Client: My target is an extracellular protein from Lactiplantibacillus fabifermentans. The site spans a helix, strands and neighboring loops, and my binder is a nanobody.

Target: MRKRWWLLGLLVVILGLGWLGYDHIYLESDNHATQMIDTQLNTAVKSSHHTDLLKLAKDTKTEQFIRKIPKNAQFSETSGFQGGSKHDGLYVTAIDHHTIDLDVEQTGRTTWRVTKISVRS

Starting nanobody: EVQLAESGGGLVEPGGSLRLSCAASGRISKIFLMGWGRQAPGKQRELVATITSSRSPYYVDSVKGRFTISRDNAKNTVYLQMNSLKPEDTAVYYCNADYRTVDGRPGFSWGQGTQVTVSS

A model of the two together, with the target as the first chain:
Amino acid sequence: MRKRWWLLGLLVVILGLGWLGYDHIYLESDNHATQMIDTQLNTAVKSSHHTDLLKLAKDTKTEQFIRKIPKNAQFSETSGFQGGSKHDGLYVTAIDHHTIDLDVEQTGRTTWRVTKISVRS
Amino acid sequence: EVQLAESGGGLVEPGGSLRLSCAASGRISKIFLMGWGRQAPGKQRELVATITSSRSPYYVDSVKGRFTISRDNAKNTVYLQMNSLKPEDTAVYYCNADYRTVDGRPGFSWGQGTQVTVSS
């Protein structure tokens, strides 16, 4: 009797169900969106003279703020989705004791991209 | 585990006022951001206002000058004072919070909503 290969079939089903649960629960989740946004911002702030972050500035006030951020500052307390649409969603974060409003586009089922940032007065 | 309870909705005539409250309860160590969204029938939920733990407010343009958001950090409660109400403000108002649990995990929750109706 060849019982080992139906055990392999059971393993494949279990791994498939685990992946579907991971994909559906986490990868589409607001927690995943928040982590992707946080990572994008903290990568951009590490660029030389904050150049990648400056490309996201929505206005001159925000550009002036970005140029003054300490070299080692990090974004923290990135929010969940606050409202808007897939193409223009609002998120909020903080850096250097200032609140930053984020324009975020959902680019796919499990992907988000920060398009603009603005310092809140 | 974290629950948000809205109150203060009701029926009011145009030009009137209402004050919404929302209390957060549960195993919370810190609430970074509290806010209000609203959803009218057949429309998407839209942002109304947010407020940080340092009490820095944000408002959408349609409510600036008429609505005031505030929070009591000791009570984990957010308020929305709505003045000069218009029929287009009619919606279910939902409170939300971005928080960290006592276990250190981030969380984001919406409340169940409270109905606001502005009509003569």

Consultant: Numbering runs sequentially along each chain, rather than by an antibody scheme. The nanobody starts with CDR1 against target E77, Q82 and V92, CDR2 against target L90, T99 and R120, and CDR3 along the target loop from S79 to Q82. All structures and binding effects here are computed rather than measured, so they may be mistaken.

Client: What does D98→N do in CDR3? The aspartate rests on target S79 and hydrogen-bonds to Q82 and the G80 backbone.

Consultant: It is predicted to bind better and is carried forward. Asparagine keeps the target S79 and G80 contacts but loses the bond to Q82. A neutral amide may be easier to bury against this loop than a charged carboxylate.

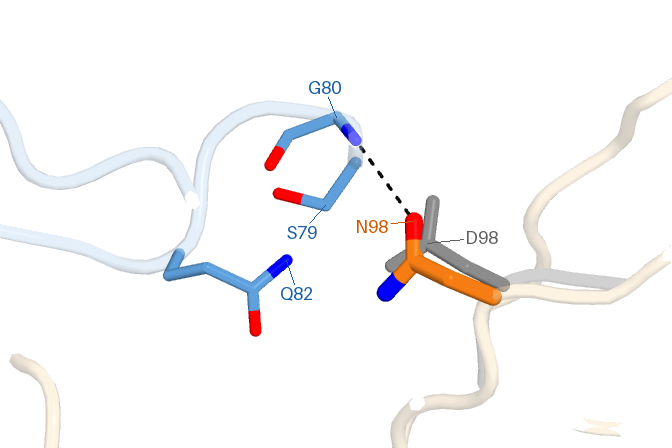
D98→N beside target S79, G80 and Q82, with the old side chain gray, the new one orange and target residues blue. These views use one predicted model apiece and draw its polar contacts as dashes; the text follows the consensus of the predictions, so the two can differ.

Client: And N96→Y with F108→H, both in CDR3? N96 grazes target Q82, while F108 lies against target D30, N31 and G80.

Consultant: This design is far less likely to bind, by the model, and is dropped. No reliable binding arrangement emerges. Tyrosine might crowd the interface, or histidine might pack less well, but their effects cannot be separated.

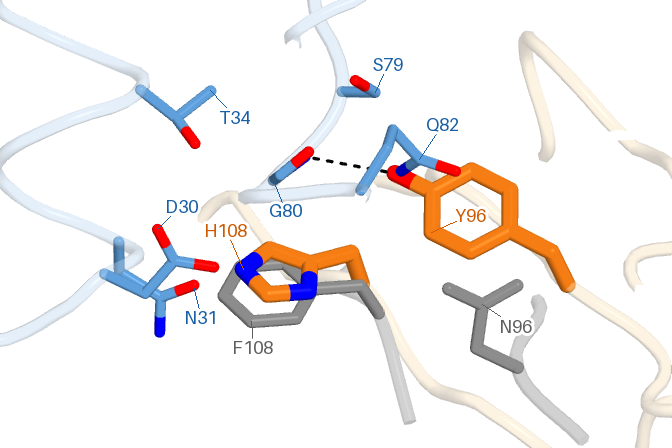
F108→H and N96→Y with target D30, N31, T34, S79, G80 and Q82.

Client: What about F32→L in CDR1 with Y58→F in CDR2? F32 contacts target E77 and S79, and Y58 leans on target L90.

Consultant: The pair underperforms in silico and is set aside. The nanobody shifts, with L32 on target E77 and F58 on target R120. Binder L33 and S53 gain hydrogen bonds to target E77, but binder K30, L33 and T50 lose their respective links to target E77, Q82 and R120. Those losses probably outweigh the gains.

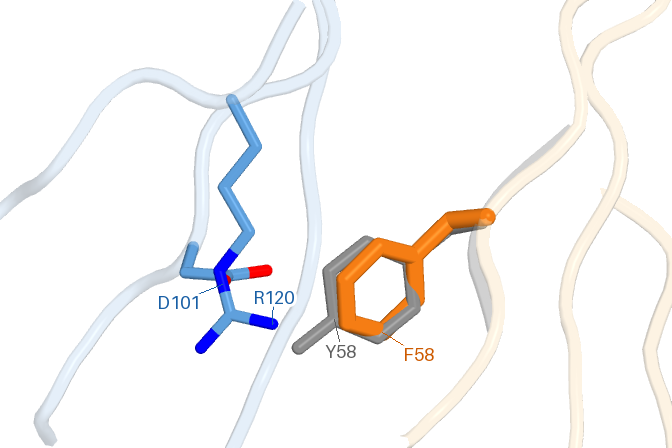
Y58→F near target D101 and R120, with the old binder laid onto the new pose.

Client: Suppose F32→H comes with N98→L. Both old residues touch target S79, with F32 also on target E77 and N98 bonded to the target G80 backbone.

Consultant: That is predicted to be very damaging, so neither stays. The nanobody has no dependable placement. Leucine's side chain cannot hydrogen-bond, which may matter, though histidine could contribute too.

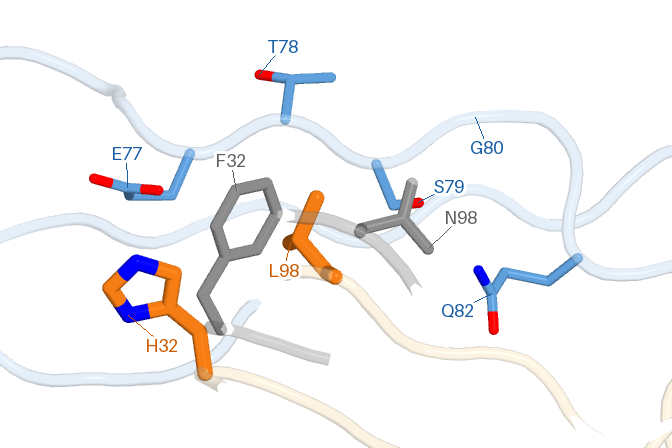
N98→L and F32→H with target E77, T78, S79, G80 and Q82.

Client: How do F32→I and L33→Y fare in CDR1? F32 sits on target E77 and S79, and L33 nestles against target Q82 and V92.

Consultant: They are predicted to bind far worse and are discarded. With no trustworthy complex to inspect, I can only suggest that tyrosine is too large for leucine's space, or that branched isoleucine disturbs the loop.

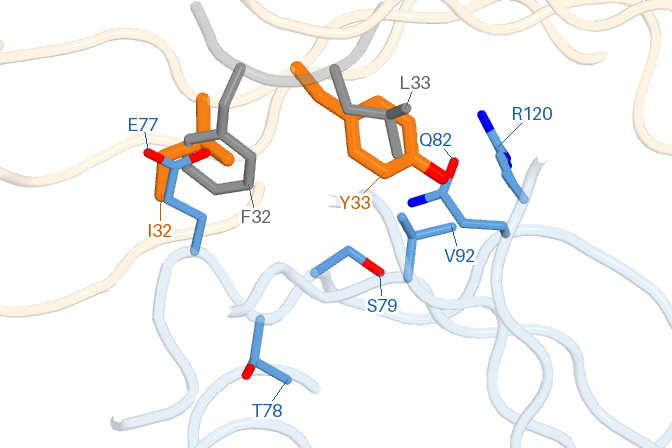
L33→Y and F32→I with target residues including E77, S79, Q82 and V92.

Client: What of R100→T in CDR3? The arginine only brushes target E77.

Consultant: The mutation is predicted to be tolerated, with little change, and the best design so far keeps R100. Threonine makes no lasting target contact, suggesting that arginine contributes little in this setting.

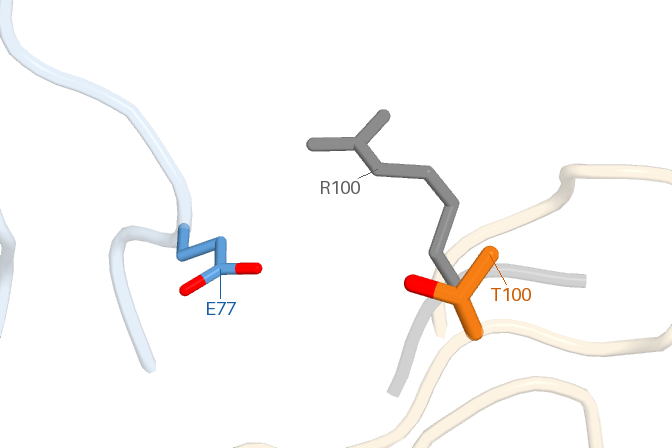
R100→T near target E77.

Client: And L33→V with N98→T? L33 meets target Q82 and V92, while N98 touches target S79 and bonds to the G80 backbone.

Consultant: By the model, this design is less likely to bind, and it is not kept. V33 has no stable contact, T98 retains only target S79, and binder K30 loses its salt bridge to target E77. Both replacements may be too short to reach the old partners.

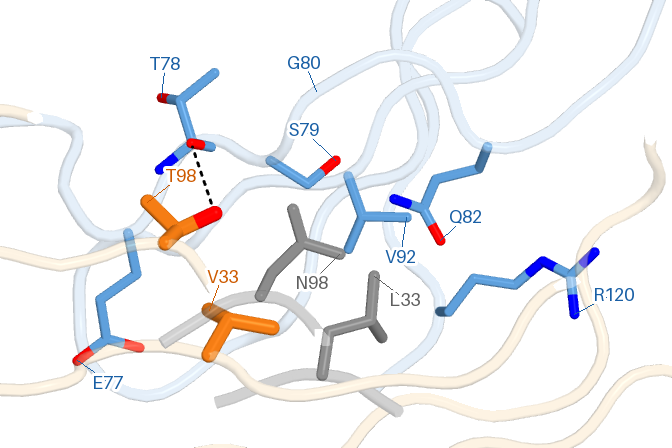
N98→T and L33→V with target residues including E77, S79, G80, Q82 and V92.

Client: In CDR2, T50 hydrogen-bonds to target R120. What happens with T50→W?

Consultant: It underperforms badly in silico, so T50 stays. No convincing complex forms. Tryptophan removes the hydroxyl and adds a large ring system, probably where only a small side chain fits.

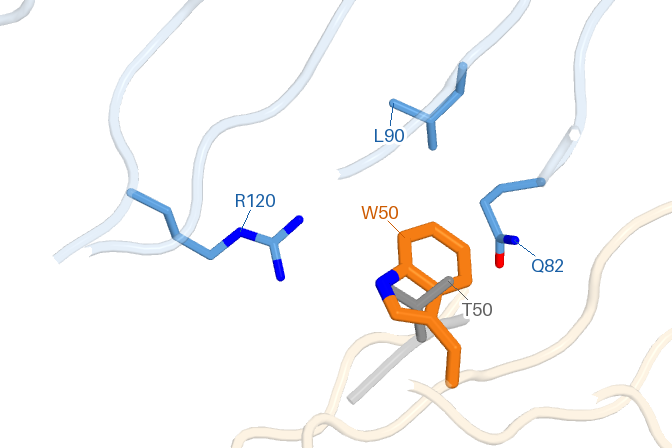
T50→W with target Q82, L90 and R120.

Client: How about L33→M with Y58→F? The leucine contacts target Q82 and V92, and the tyrosine target L90.

Consultant: Predicted binding is far worse, and both are dropped. The binding arrangement is uncertain. Flexible methionine may fit poorly, or the tyrosine hydroxyl may matter. Both designs with F58 lose ground, but each carries another mutation.

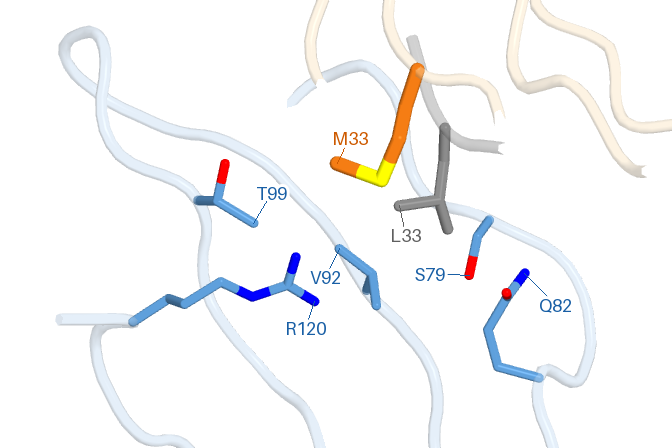
L33→M with target S79, Q82, V92, T99 and R120.

Client: K30 in CDR1 forms a salt bridge with target E77. What does K30→R do?

Consultant: It performs about the same in silico, so K30 remains. Arginine makes the same bridge, suggesting that either positive side chain serves.

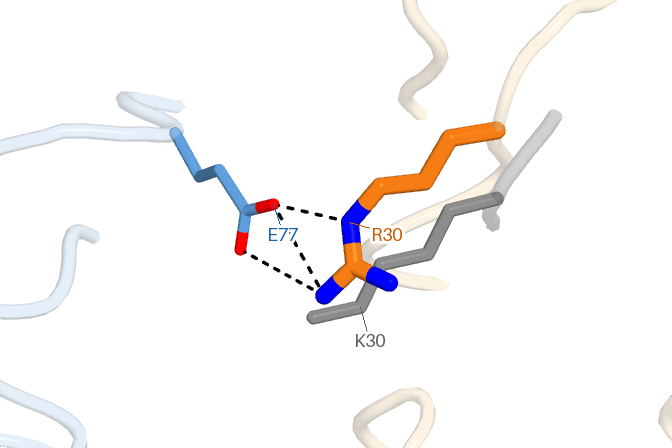
K30→R beside target E77.

Client: Consider S56→L with P57→V in CDR2. S56 has a backbone hydrogen bond to target R120, which P57 scarcely reaches.

Consultant: Together they are predicted to be advantageous, giving the best design so far. L56 keeps the bond and also lies against target R120, while V57 stays peripheral. Leucine may cover the arginine's hydrocarbon stretch, although its effect is not isolated.

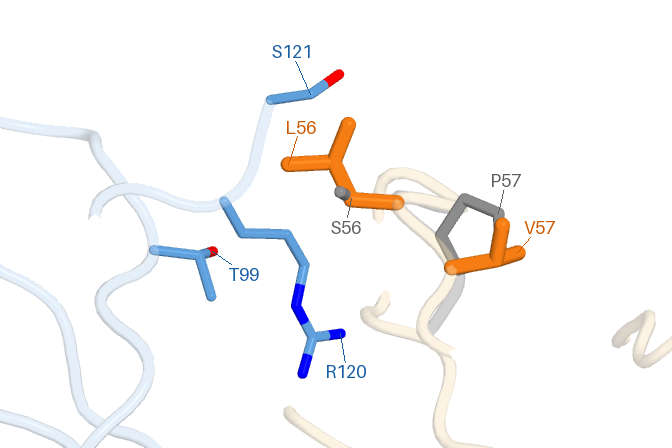
S56→L and P57→V with target T99, R120 and S121.

Client: What about T52→S in CDR2 with F108→K? T52 rests on target T99, and F108 on target D30, N31 and G80.

Consultant: This outperforms the best design so far in silico and replaces it. S52 adds a hydrogen bond to target T99, and K108 forms a salt bridge with target D30 and a hydrogen bond to N31. Binder K30 gains packing against target E77, while binder N96 loses a bond to target Q82. Better polar pairing at either mutated position could explain the gain.

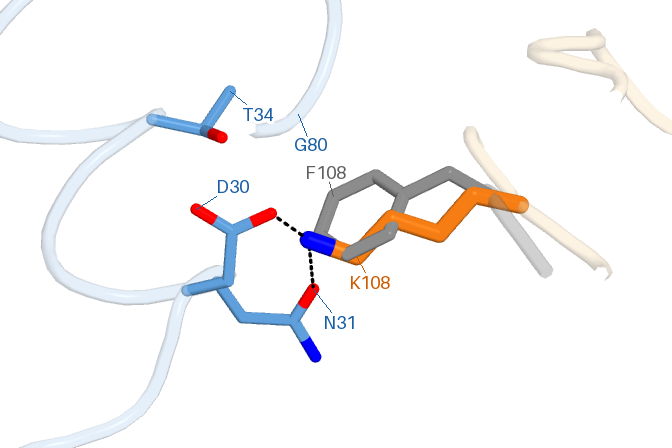
F108→K with target D30, N31, T34 and G80.

Client: And V57→N with Y58→D? V57 skims target R120, and Y58 covers target L90.

Consultant: Binding becomes far less likely, by the model, so neither is retained. No well-defined placement results. Trading an aromatic ring for a short, charged group beside a target leucine plausibly costs hydrophobic packing, though N57 may share responsibility.

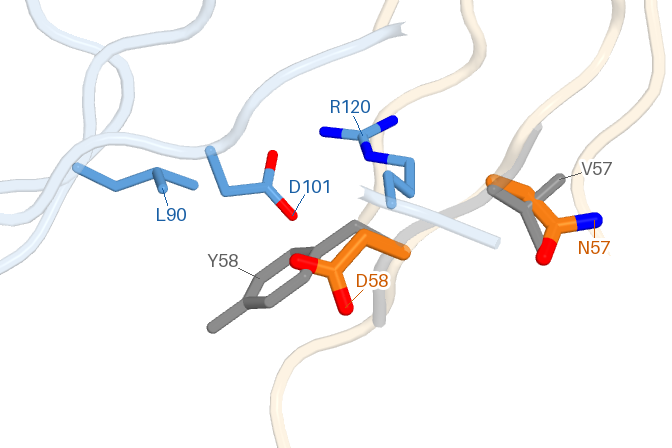
Y58→D and V57→N near target L90, D101 and R120, with the variant laid onto the earlier design's pose.

Client: What if V57→P restores the proline, alongside G107→L in CDR3? V57 hardly meets target R120, and G107 has no consistent target partner.

Consultant: The design is predicted to bind better, and both carry forward. The contacts at both positions are unchanged and do not explain this. Adding proline or removing glycine might stiffen the loops, but that is conjecture.

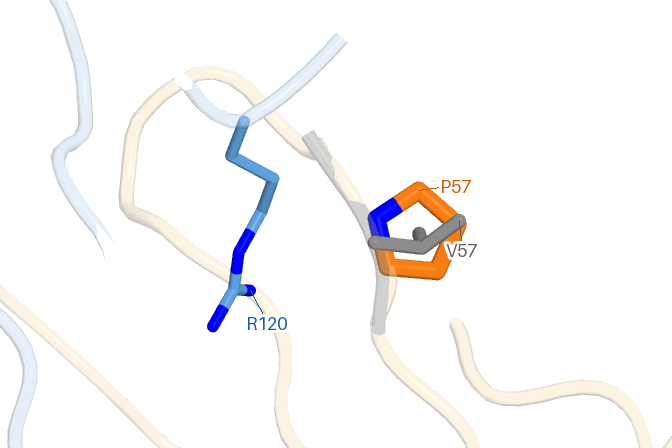
V57→P beside target R120.

Client: How do L56→I and K108→E fare? L56 has its packing and backbone bond with target R120, and K108 its salt bridge with target D30.

Consultant: They are predicted to be severely damaging and are left out. The model cannot place the nanobody reliably. Glutamate probably repels target D30, and isoleucine's branching may also alter the fit at target R120.

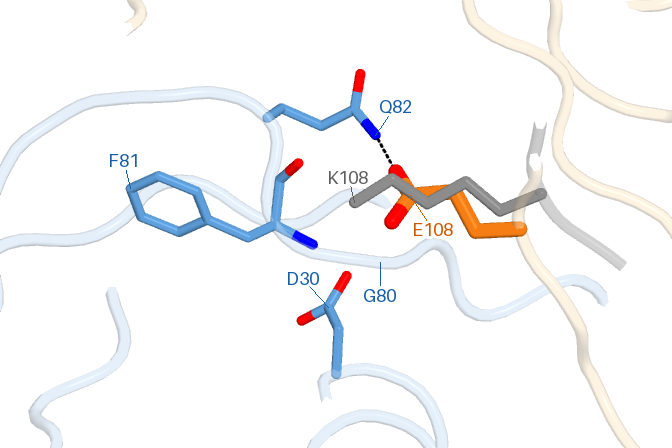
K108→E with target D30, G80, F81 and Q82.

Client: And F32→P with R105→S in CDR3? F32 now touches target E77, while R105 has no regular contact.

Consultant: This pair is more likely to bind, by the model, and is kept. P32 still meets target E77, and S105 hydrogen-bonds to target N31. Binder N98 gains a bond to target Q82, and binder R100 gains a salt bridge to target D38 and a bond to the T78 backbone. Binder K30 releases target E77, and binder S52 loses its bond to target T99. The smaller residues may let the loops settle differently.

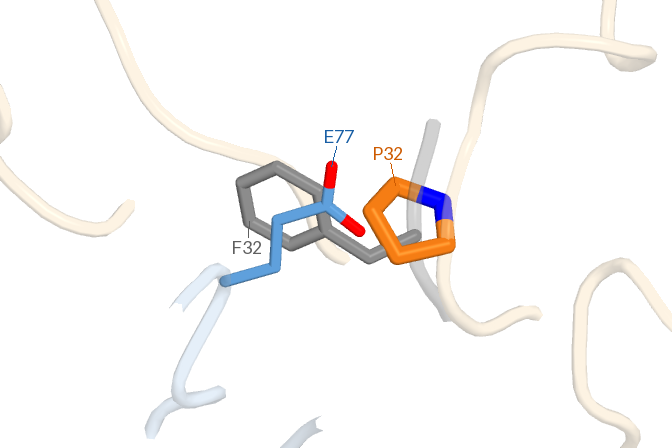
F32→P beside target E77.

Client: What about S105→Y with K108→Y? S105 bonds to target N31, and K108 now only grazes target F81 and Q82.

Consultant: In silico it underperforms by a wide margin and is dropped. Y105 rests on target N31 without the hydrogen bond, Y108 lies on target D30 and G80, and binder P106 loses target T34. The added bulk may displace CDR3 along the helix.

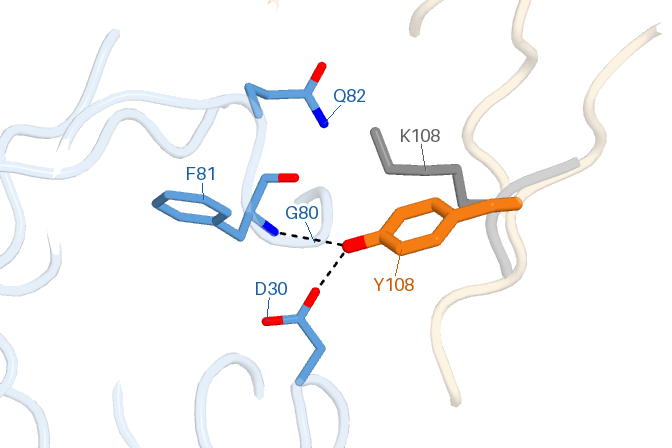
K108→Y with target D30, G80, F81 and Q82.

Client: Which design is best overall?

Consultant: The one carrying F32→P, T52→S, S56→L, D98→N, R105→S, G107→L and F108→K. It is predicted to bind far better than the start, with a confidently modelled interface.

Final nanobody: EVQLAESGGGLVEPGGSLRLSCAASGRISKIPLMGWGRQAPGKQRELVATISSSRLPYYVDSVKGRFTISRDNAKNTVYLQMNSLKPEDTAVYYCNANYRTVDGSPLKSWGQGTQVTVSS

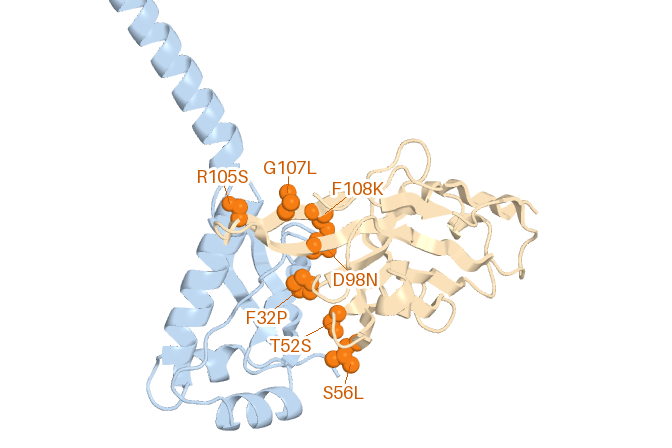
The whole final complex, with the target pale blue, the binder pale orange and side chains that differ from the start as orange spheres.

Client: What does this target want from a binder?

Consultant: The predictions favor close packing surrounded by compact polar side chains. Binder L33 fits against target Q82 and V92, framework L47 against target Q82 and G83, and binder P32 against target E77. In CDR2, they favor small hydroxyl residues at 50 and 52, facing target R120 and T99, with leucine at 56 on target R120 and tyrosine at 58 over target L90 and R120.

In CDR3, they favor neutral N98 bonding to the target loop, positive R100 reaching target D38, and small S105 with P106 against the helix at target N31 and T34. Of the retained mutations, only D98→N is supported on its own, since the others come in pairs.

They argue against tryptophan at binder position 50. Less certainly, because the mutations are paired, they also argue against replacing binder L33 or Y58, putting leucine or threonine at 98, placing a negative charge at 108, or adding tyrosines at both 105 and 108.